The target is a DUF1722 domain-containing protein from Lactobacillales.

Target sequence: MNQREAQQEWARWKYYVMARSQAEYLSLRQLFSGNQWDEEKEKSFVASLQRIQKLPANPKAMRNAYEHVWGYYKKQATSDERATFYQKLTAISETKDEALAYLRYLNEKYPNQYLTDSKLFT

Starting nanobody, numbered sequentially: ELQLVESGGGLVQAGGSLTVSCAASGRTFDISEIGWSRQAPGKERELVAVIFDTRLERYADTVKGRFTISRDNAKNTLYLQMNSLKPEDTAMYYCAAELYFRDPLLYWGQGTQVTVSG

Predicted starting complex, target first:
């Protein structure tokens, strides 16, 4: 995987990672902020994605990531849609998440291809 | 397009304080996150602090408790207050932002030099 391919893959995973762990998000952000790409970084990236997918639900990270993603829709969304999103956002728990599905609904109504292709929504 | 201009760098004694600033212009409404990175001689750039459009702040472990990031949206200006400075904090400090776009490209300023002596 060359650097360009890895950056494209990171773009697909970044909000998924953010919703799982802020610490892992920052670690991967740092991995891609450096001046060089090599085999060691590629192995680290692949290993991190595998580890991150096994992490348990983290309501704080989920709320942080989903509110960040909400920024894609906040200029277009109605006041009712805003109220609905924030109600679902605050209700997130280890066993309840209606906010992600609502973000997917918003993306159907206000399409953004970057989010459509993201691992958060797929 | 989005432009980022850093200022406020300089020479400071160890234990001292300094504030660096980043003036943003252009597509400032589209900023999804903005923060500070630094690069010391012979090292890769490292993330120092970031603030999200949700106002959430995150810091590198090496600066936690000493540095404070803040943003003045009315002035489109990002600040980094640096306290208890150490010689190891000597670096070029860069402002960097990500936009709400399909491409996760970071936009970078030209940097401001911070030198901590003694």

All structures and effects described here are computed predictions, untested by experiment.

## Trial 1: Glu98Arg

Glu98Arg, in the binder's CDR3, scores far below the starting design, which remains the parent. Glu98 forms a salt bridge with target Lys14, whereas the arginine variant cannot be placed reliably on the target. The charge reversal probably turns an attraction into a repulsion.

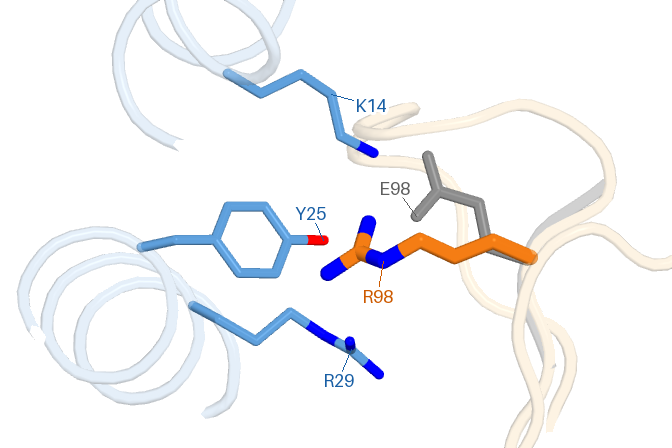
Glu98Arg overlaid on the parent's pose, with the old side chain gray, the new one orange, and target Lys14, Tyr25 and Arg29 blue. Here and below, any dashes link polar atoms that lie close in one sampled model; the discussion ignores those that don't recur across predictions.

## Trial 2: Pro104Asp

Pro104Asp in CDR3 scores level with the parent and is not kept. Proline rests against target Ala11, which aspartate only grazes, so that packing appears to matter little in this parent.

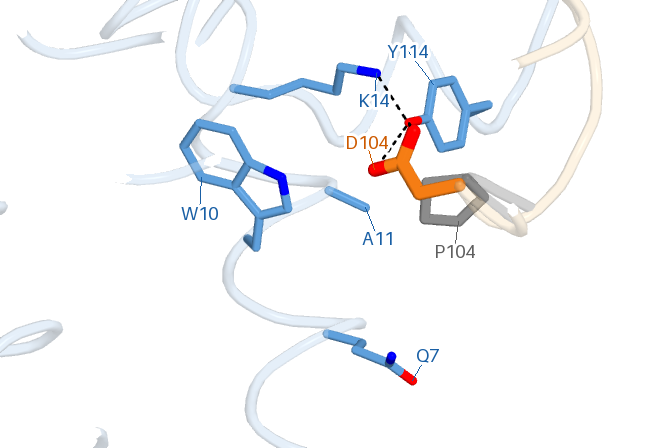
Pro104Asp beside target Gln7, Trp10 and Ala11.

## Trial 3: Asp53Asn

Asp53Asn in CDR2 is predicted to leave binding unchanged, and Asp53 stays. Asparagine gives up the salt bridge to target Lys74 but still hydrogen-bonds to target His68, adding packing and a bond to its backbone. These and other new contacts may offset the lost charge pair.

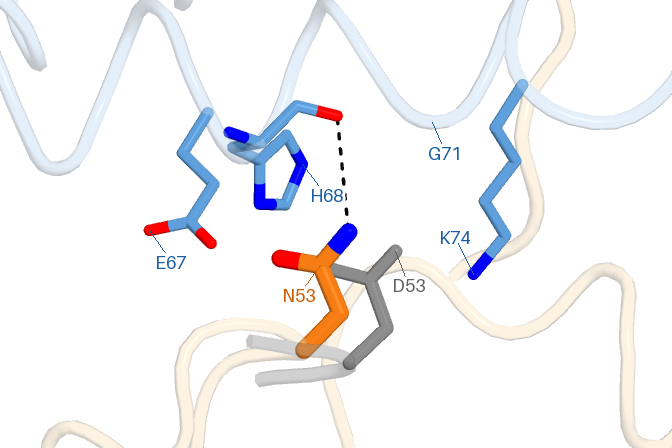
Asp53Asn with target Glu67, His68 and Lys74.

## Trial 4: Leu106Asp

Leu106Asp in CDR3 is expected to reduce affinity sharply and is rejected. Leucine only brushes target Arg29 and Ser33, yet the variant has no dependable binding pose. Such light contacts do not explain the loss; the leucine may support the shape of its own loop.

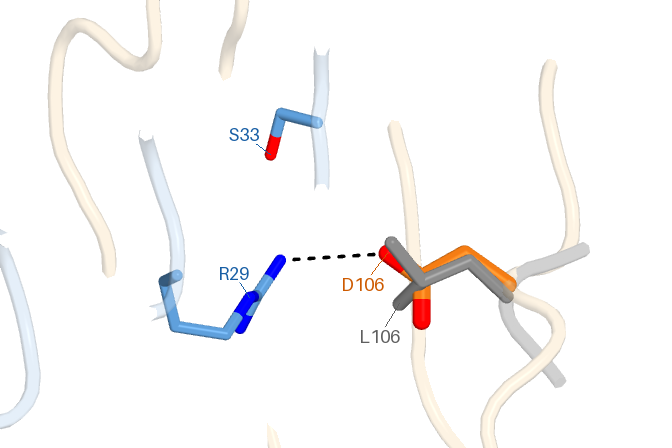
Leu106Asp near target Arg29 and Ser33.

## Trial 5: Phe101Tyr

Phe101Tyr in CDR3 scores about the same as the parent, which is retained. Both rings lie at the fringe of target Tyr72, and tyrosine also skims target Tyr114. The added hydroxyl finds no hydrogen-bond partner on the target.

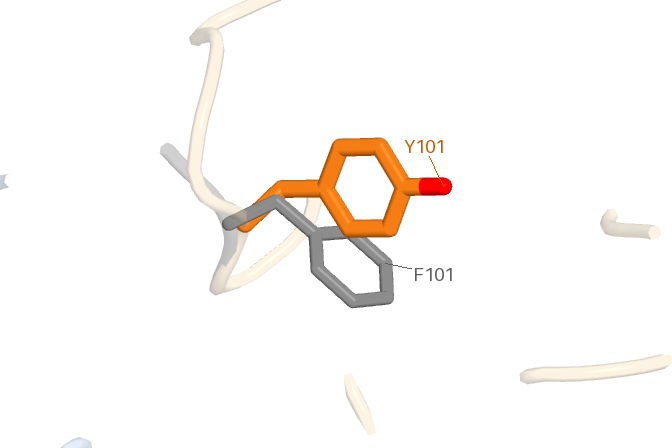
Phe101Tyr, with no target residue near enough to draw.

## Trial 6: Arg58Leu

Arg58Leu in CDR2 is predicted to boost binding greatly, and the variant becomes the parent. Both side chains lie against Gln22 and Leu26 on a target helix, but leucine probably suits this partly nonpolar patch because it brings no charge to bury.

Elsewhere, binder Thr54 gains a hydrogen bond to target Asn64, and binder Leu56 and Pro104 settle against target Gln22 and Tyr114, respectively. Binder Gln39 loses its bond to target Asn35.

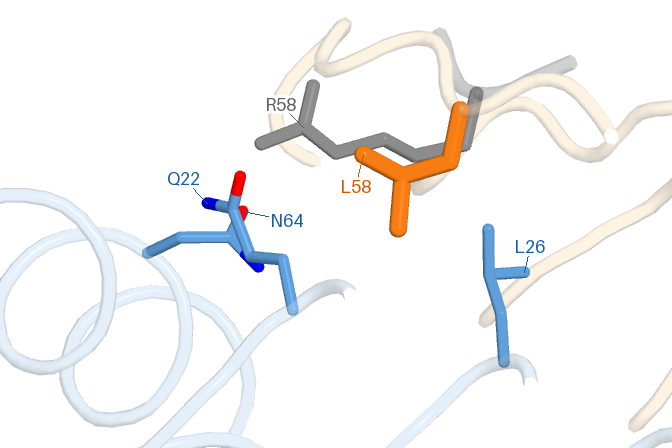
Arg58Leu with target Gln22, Leu26 and Asn64.

## Trial 7: Glu33Trp

Glu33Trp in CDR1 scores below the parent and is dropped. Tryptophan preserves the hydrogen bond to target Tyr25 but replaces the salt bridge to target Arg29 with packing. Binder Asp30 also loses its salt bridge to target Lys75. Added bulk seems a poor substitute for these charge pairs.

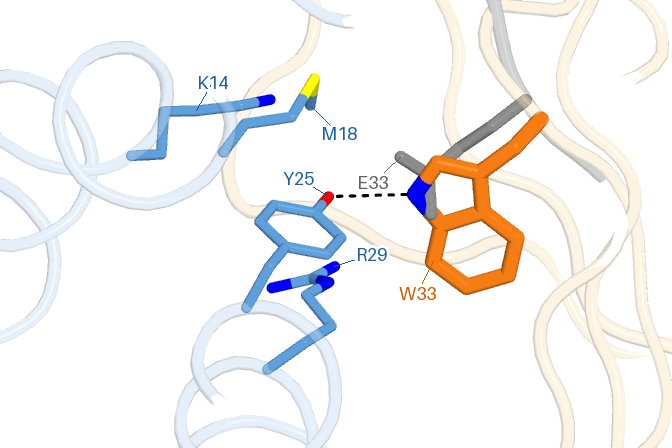
Glu33Trp among target Lys14, Met18, Tyr25 and Arg29.

## Trial 8: Glu33Trp, Phe52Val, Asp53Thr

Combining Glu33Trp with the CDR2 changes Phe52Val and Asp53Thr is predicted to diminish binding severely, so the parent stands. Valine retains phenylalanine's contacts with target Met18, Tyr25 and His68. However, binder position 33 loses its polar links to target Tyr25 and Arg29, and position 53 its hydrogen bond to His68. These losses plausibly add up, though their shares are unknown.

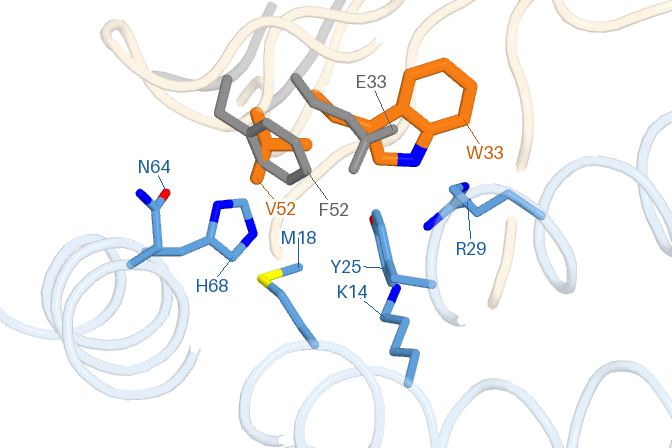
Phe52Val and Glu33Trp with target Met18, Tyr25, Arg29 and His68.

## Trial 9: Thr28Leu, Leu56Ile, Arg102Asn

Thr28Leu, Leu56Ile and Arg102Asn, one in each CDR, are together expected to reduce affinity and are discarded. Neither residue at position 28 contacts the target consistently, and Asn102 sits more firmly against target Tyr114 than arginine does. Ile56 keeps target Asn64 but loses Gln22, a possible cause that this trial does not isolate.

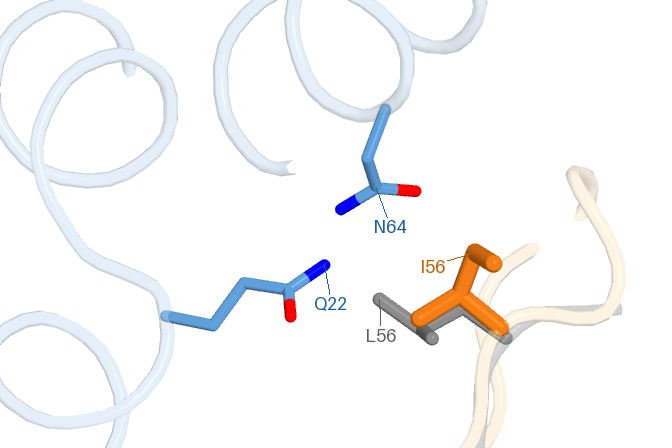
Leu56Ile beside target Gln22 and Asn64.

## Trial 10: Phe52Ala

With Phe52Ala in CDR2, the design scores below the parent and is set aside. The phenyl ring lies against target Met18, Tyr25 and His68, whereas alanine scarcely reaches His68. A methyl group probably leaves this largely hydrophobic site underfilled.

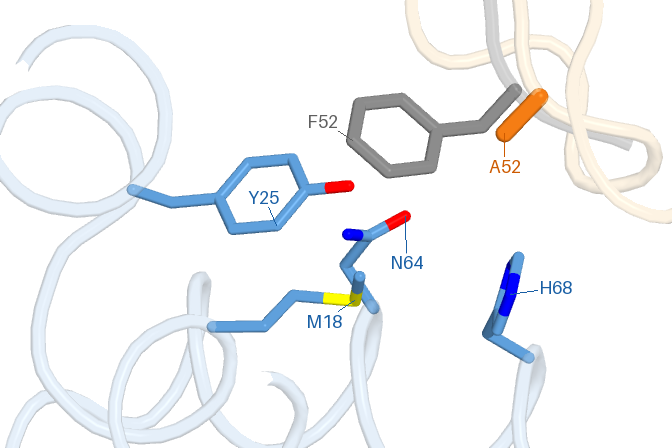
Phe52Ala with target Met18, Tyr25 and His68.

## Trial 11: Phe29Asp, Phe52Leu, Asp103Pro

Phe29Asp in CDR1, Phe52Leu in CDR2 and Asp103Pro in CDR3 are jointly expected to enhance affinity, and all pass into the parent. Asp29 comes just within reach of target Lys75, while Phe29 has no stable target partner. Leu52 keeps the packing against target Met18 but not Tyr25 or His68, and binder Leu58 shifts from target Gln22 to Tyr25. Pro103 rests on target Lys14 and Tyr114, where aspartate only grazes the latter. This comparison cannot credit any single change.

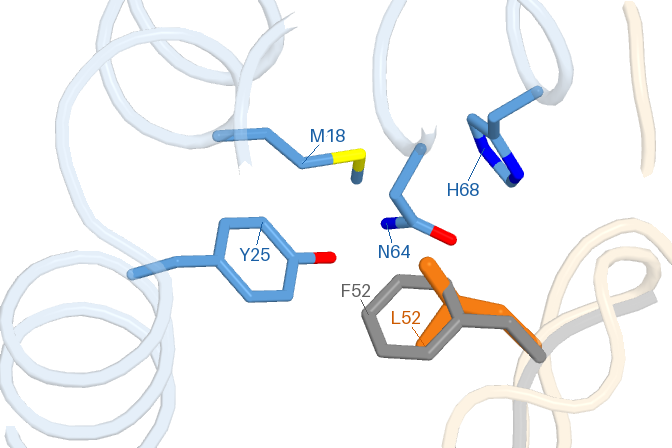
Phe52Leu with target Met18, Tyr25 and His68.

## Trial 12: Leu58Gln

Leu58Gln in CDR2 is predicted to diminish binding, so leucine stays. Glutamine keeps contact with target Leu26 and hydrogen-bonds to the backbone of target Gln22, but no longer covers target Tyr25. As with arginine, the result suggests that this patch prefers a nonpolar partner.

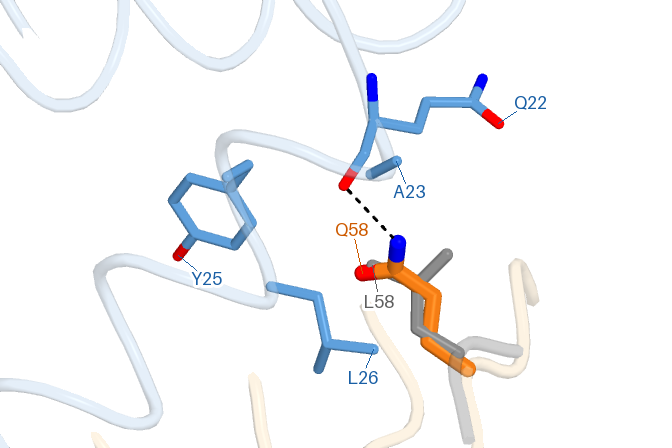
Leu58Gln beside target Gln22, Tyr25 and Leu26.

## Trial 13: Leu56Ile, Glu98Asp, Phe101Asp

Leu56Ile in CDR2, with Glu98Asp and Phe101Asp in CDR3, scores below the parent and is not adopted. Asp98 maintains the salt bridge to target Lys14. Ile56 loosens against target Gln22 and Asn64, and Asp101 gives up most of the ring's contact with target Tyr72 and Asn112. Lost packing is a likely, though unisolated, cause.

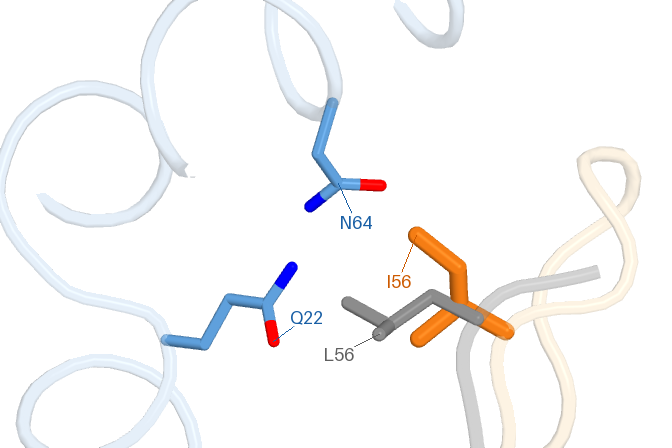
Leu56Ile with target Gln22 and Asn64.

## Trial 14: Thr54Lys

Thr54Lys in CDR2 is expected to reduce affinity and is rejected. Threonine hydrogen-bonds to target Asn64 and fits against Asn64, Glu67 and His68 on the same helix. Lysine, perhaps too long for this spot, makes no lasting contact. A new salt bridge from binder Arg55 to target Glu67 appears insufficient to compensate.

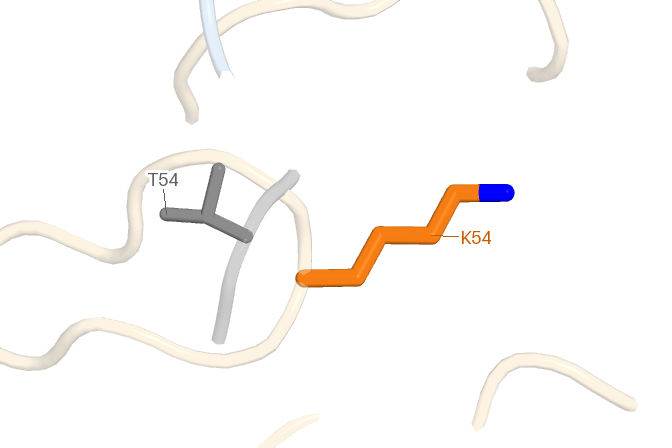
Thr54Lys, with the parent overlaid on the new pose and no target residue near enough to draw.

## Trial 15: Asp53Ser

Asp53Ser in CDR2 scores on a par with the parent and is not carried forward. Serine loses packing against target His68 but keeps the hydrogen bond. Together with the asparagine result, this suggests that the bond matters more than the charge.

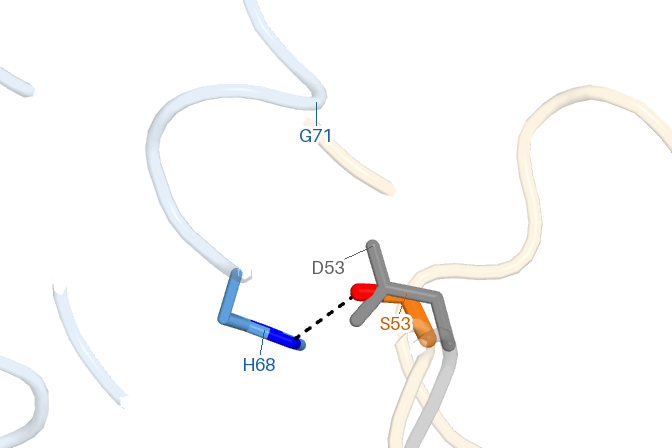
Asp53Ser beside target His68 and Gly71.

## Trial 16: Leu56Val

Leu56Val in CDR2 is predicted to diminish binding, and the parent is retained. The shorter valine still meets target Asn64 but not Gln22. Both isoleucine variants also weaken that contact, suggesting that leucine spans the site better than β-branched side chains do.

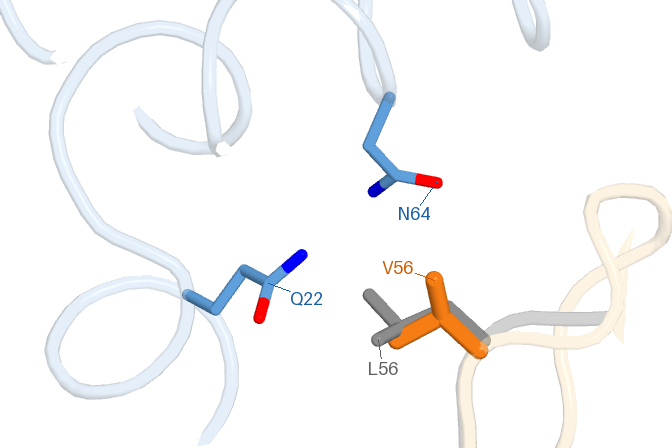
Leu56Val near target Gln22 and Asn64.

## Trial 17: Pro103Asp

The CDR3 reversion Pro103Asp is expected to leave affinity about the same, and proline stays. Aspartate forfeits the packing against target Lys14 and Tyr114 at no evident cost. The gain in trial 11 therefore probably owes more to Phe29Asp, Phe52Leu or both.

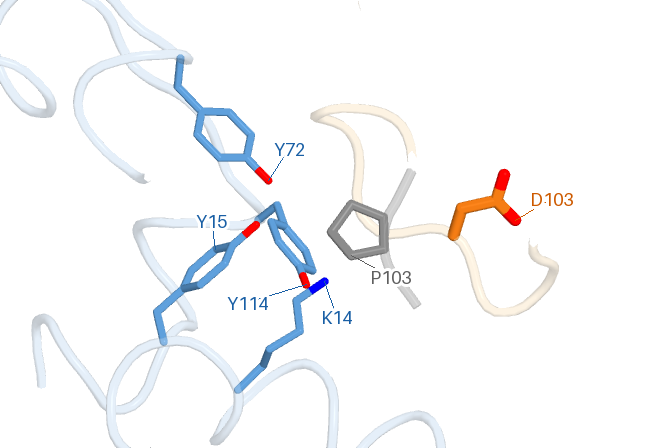
Pro103Asp with target Lys14, Tyr15, Tyr72 and Tyr114.

## Trial 18: Pro104Asp

Pro104Asp, made in the current parent's CDR3, scores above it and is kept. Proline's packing against target Gln7, Trp10 and Ala11 gives way to glancing contacts with Gln7, Gln8, Ala11 and Tyr114. Binder Pro103 gains packing against target Ala11, while binder Arg102 approaches the like-charged target Arg4. These contacts do not clearly explain the gain, but the contrast with trial 2 suggests that it depends on the intervening changes.

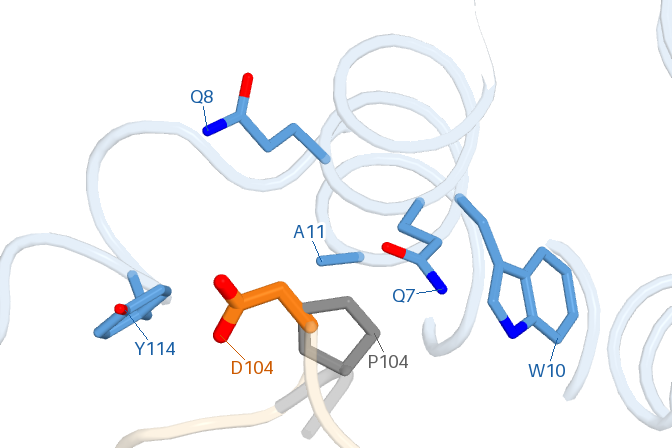
Pro104Asp among target Gln7, Gln8, Trp10, Ala11 and Tyr114.

## Trial 19: Glu33Asp, Leu52Gln, Asp53Asn

Glu33Asp in CDR1, with Leu52Gln and Asp53Asn in CDR2, is expected to reduce affinity and is discarded. Asp33 keeps the polar links to target Tyr25 and Arg29 but loses packing against Tyr25. Gln52 retains target Met18 and trades contact with target His68 for a hydrogen bond to Asn64. Asn53 gains a bond to the His68 backbone, while binder Tyr100 loses its own. Since Asp53Asn alone is neutral in an earlier parent, the other changes are likelier causes.

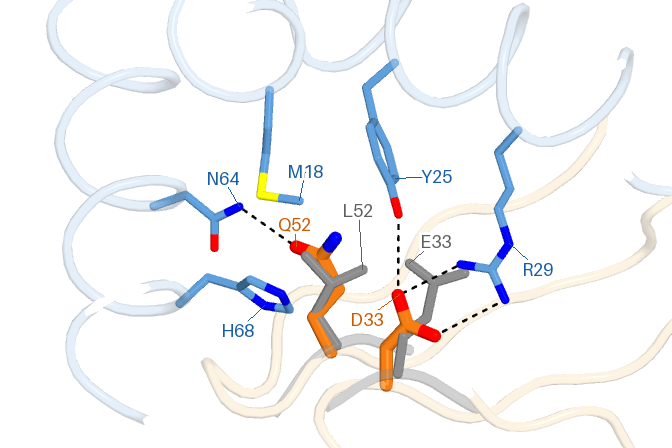
Leu52Gln and Glu33Asp with target Met18, Tyr25, Arg29, Asn64 and His68.

## Final design and target preferences

The best design comes from trial 18 and scores far above the start. It carries Phe29Asp, Phe52Leu, Arg58Leu, Asp103Pro and Pro104Asp, and its interface is predicted with confidence.

Final sequence: ELQLVESGGGLVQAGGSLTVSCAASGRTDDISEIGWSRQAPGKERELVAVILDTRLELYADTVKGRFTISRDNAKNTLYLQMNSLKPEDTAMYYCAAELYFRPDLLYWGQGTQVTVSG

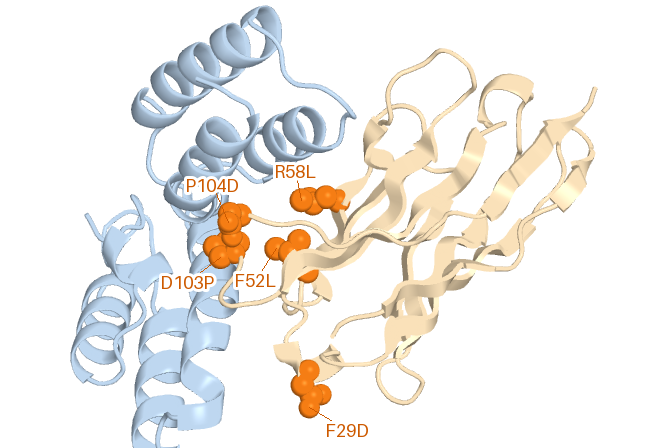
The final complex, with the target pale blue, the binder pale orange and side chains that differ from the start as orange spheres.

The predictions favor a binder that pairs acidic side chains with the target's basic ones, notably Glu98 with target Lys14 and Glu33 with target Arg29. In CDR2, they favor leucines at positions 52, 56 and 58 over the helical surface around target Met18, Gln22, Tyr25 and Leu26. Small hydrogen-bonding residues suit binder positions 53 and 54, which face target His68 and Asn64. In the final model, the binder's aromatic Tyr100 and Phe101 cover target Tyr72, and framework Gln39, Glu44 and Arg45 hold the target loop around Asn35, although Tyr100 and the framework are never varied.

The predictions disfavor arginine at binder position 98, aspartate at 106, tryptophan at 33, lysine at 54, alanine at 52, β-branching at 56, and polar or charged residues at 58. Positions 53 and 103 tolerate some substitution, while the benefit of aspartate at 104 depends on the rest of the binder.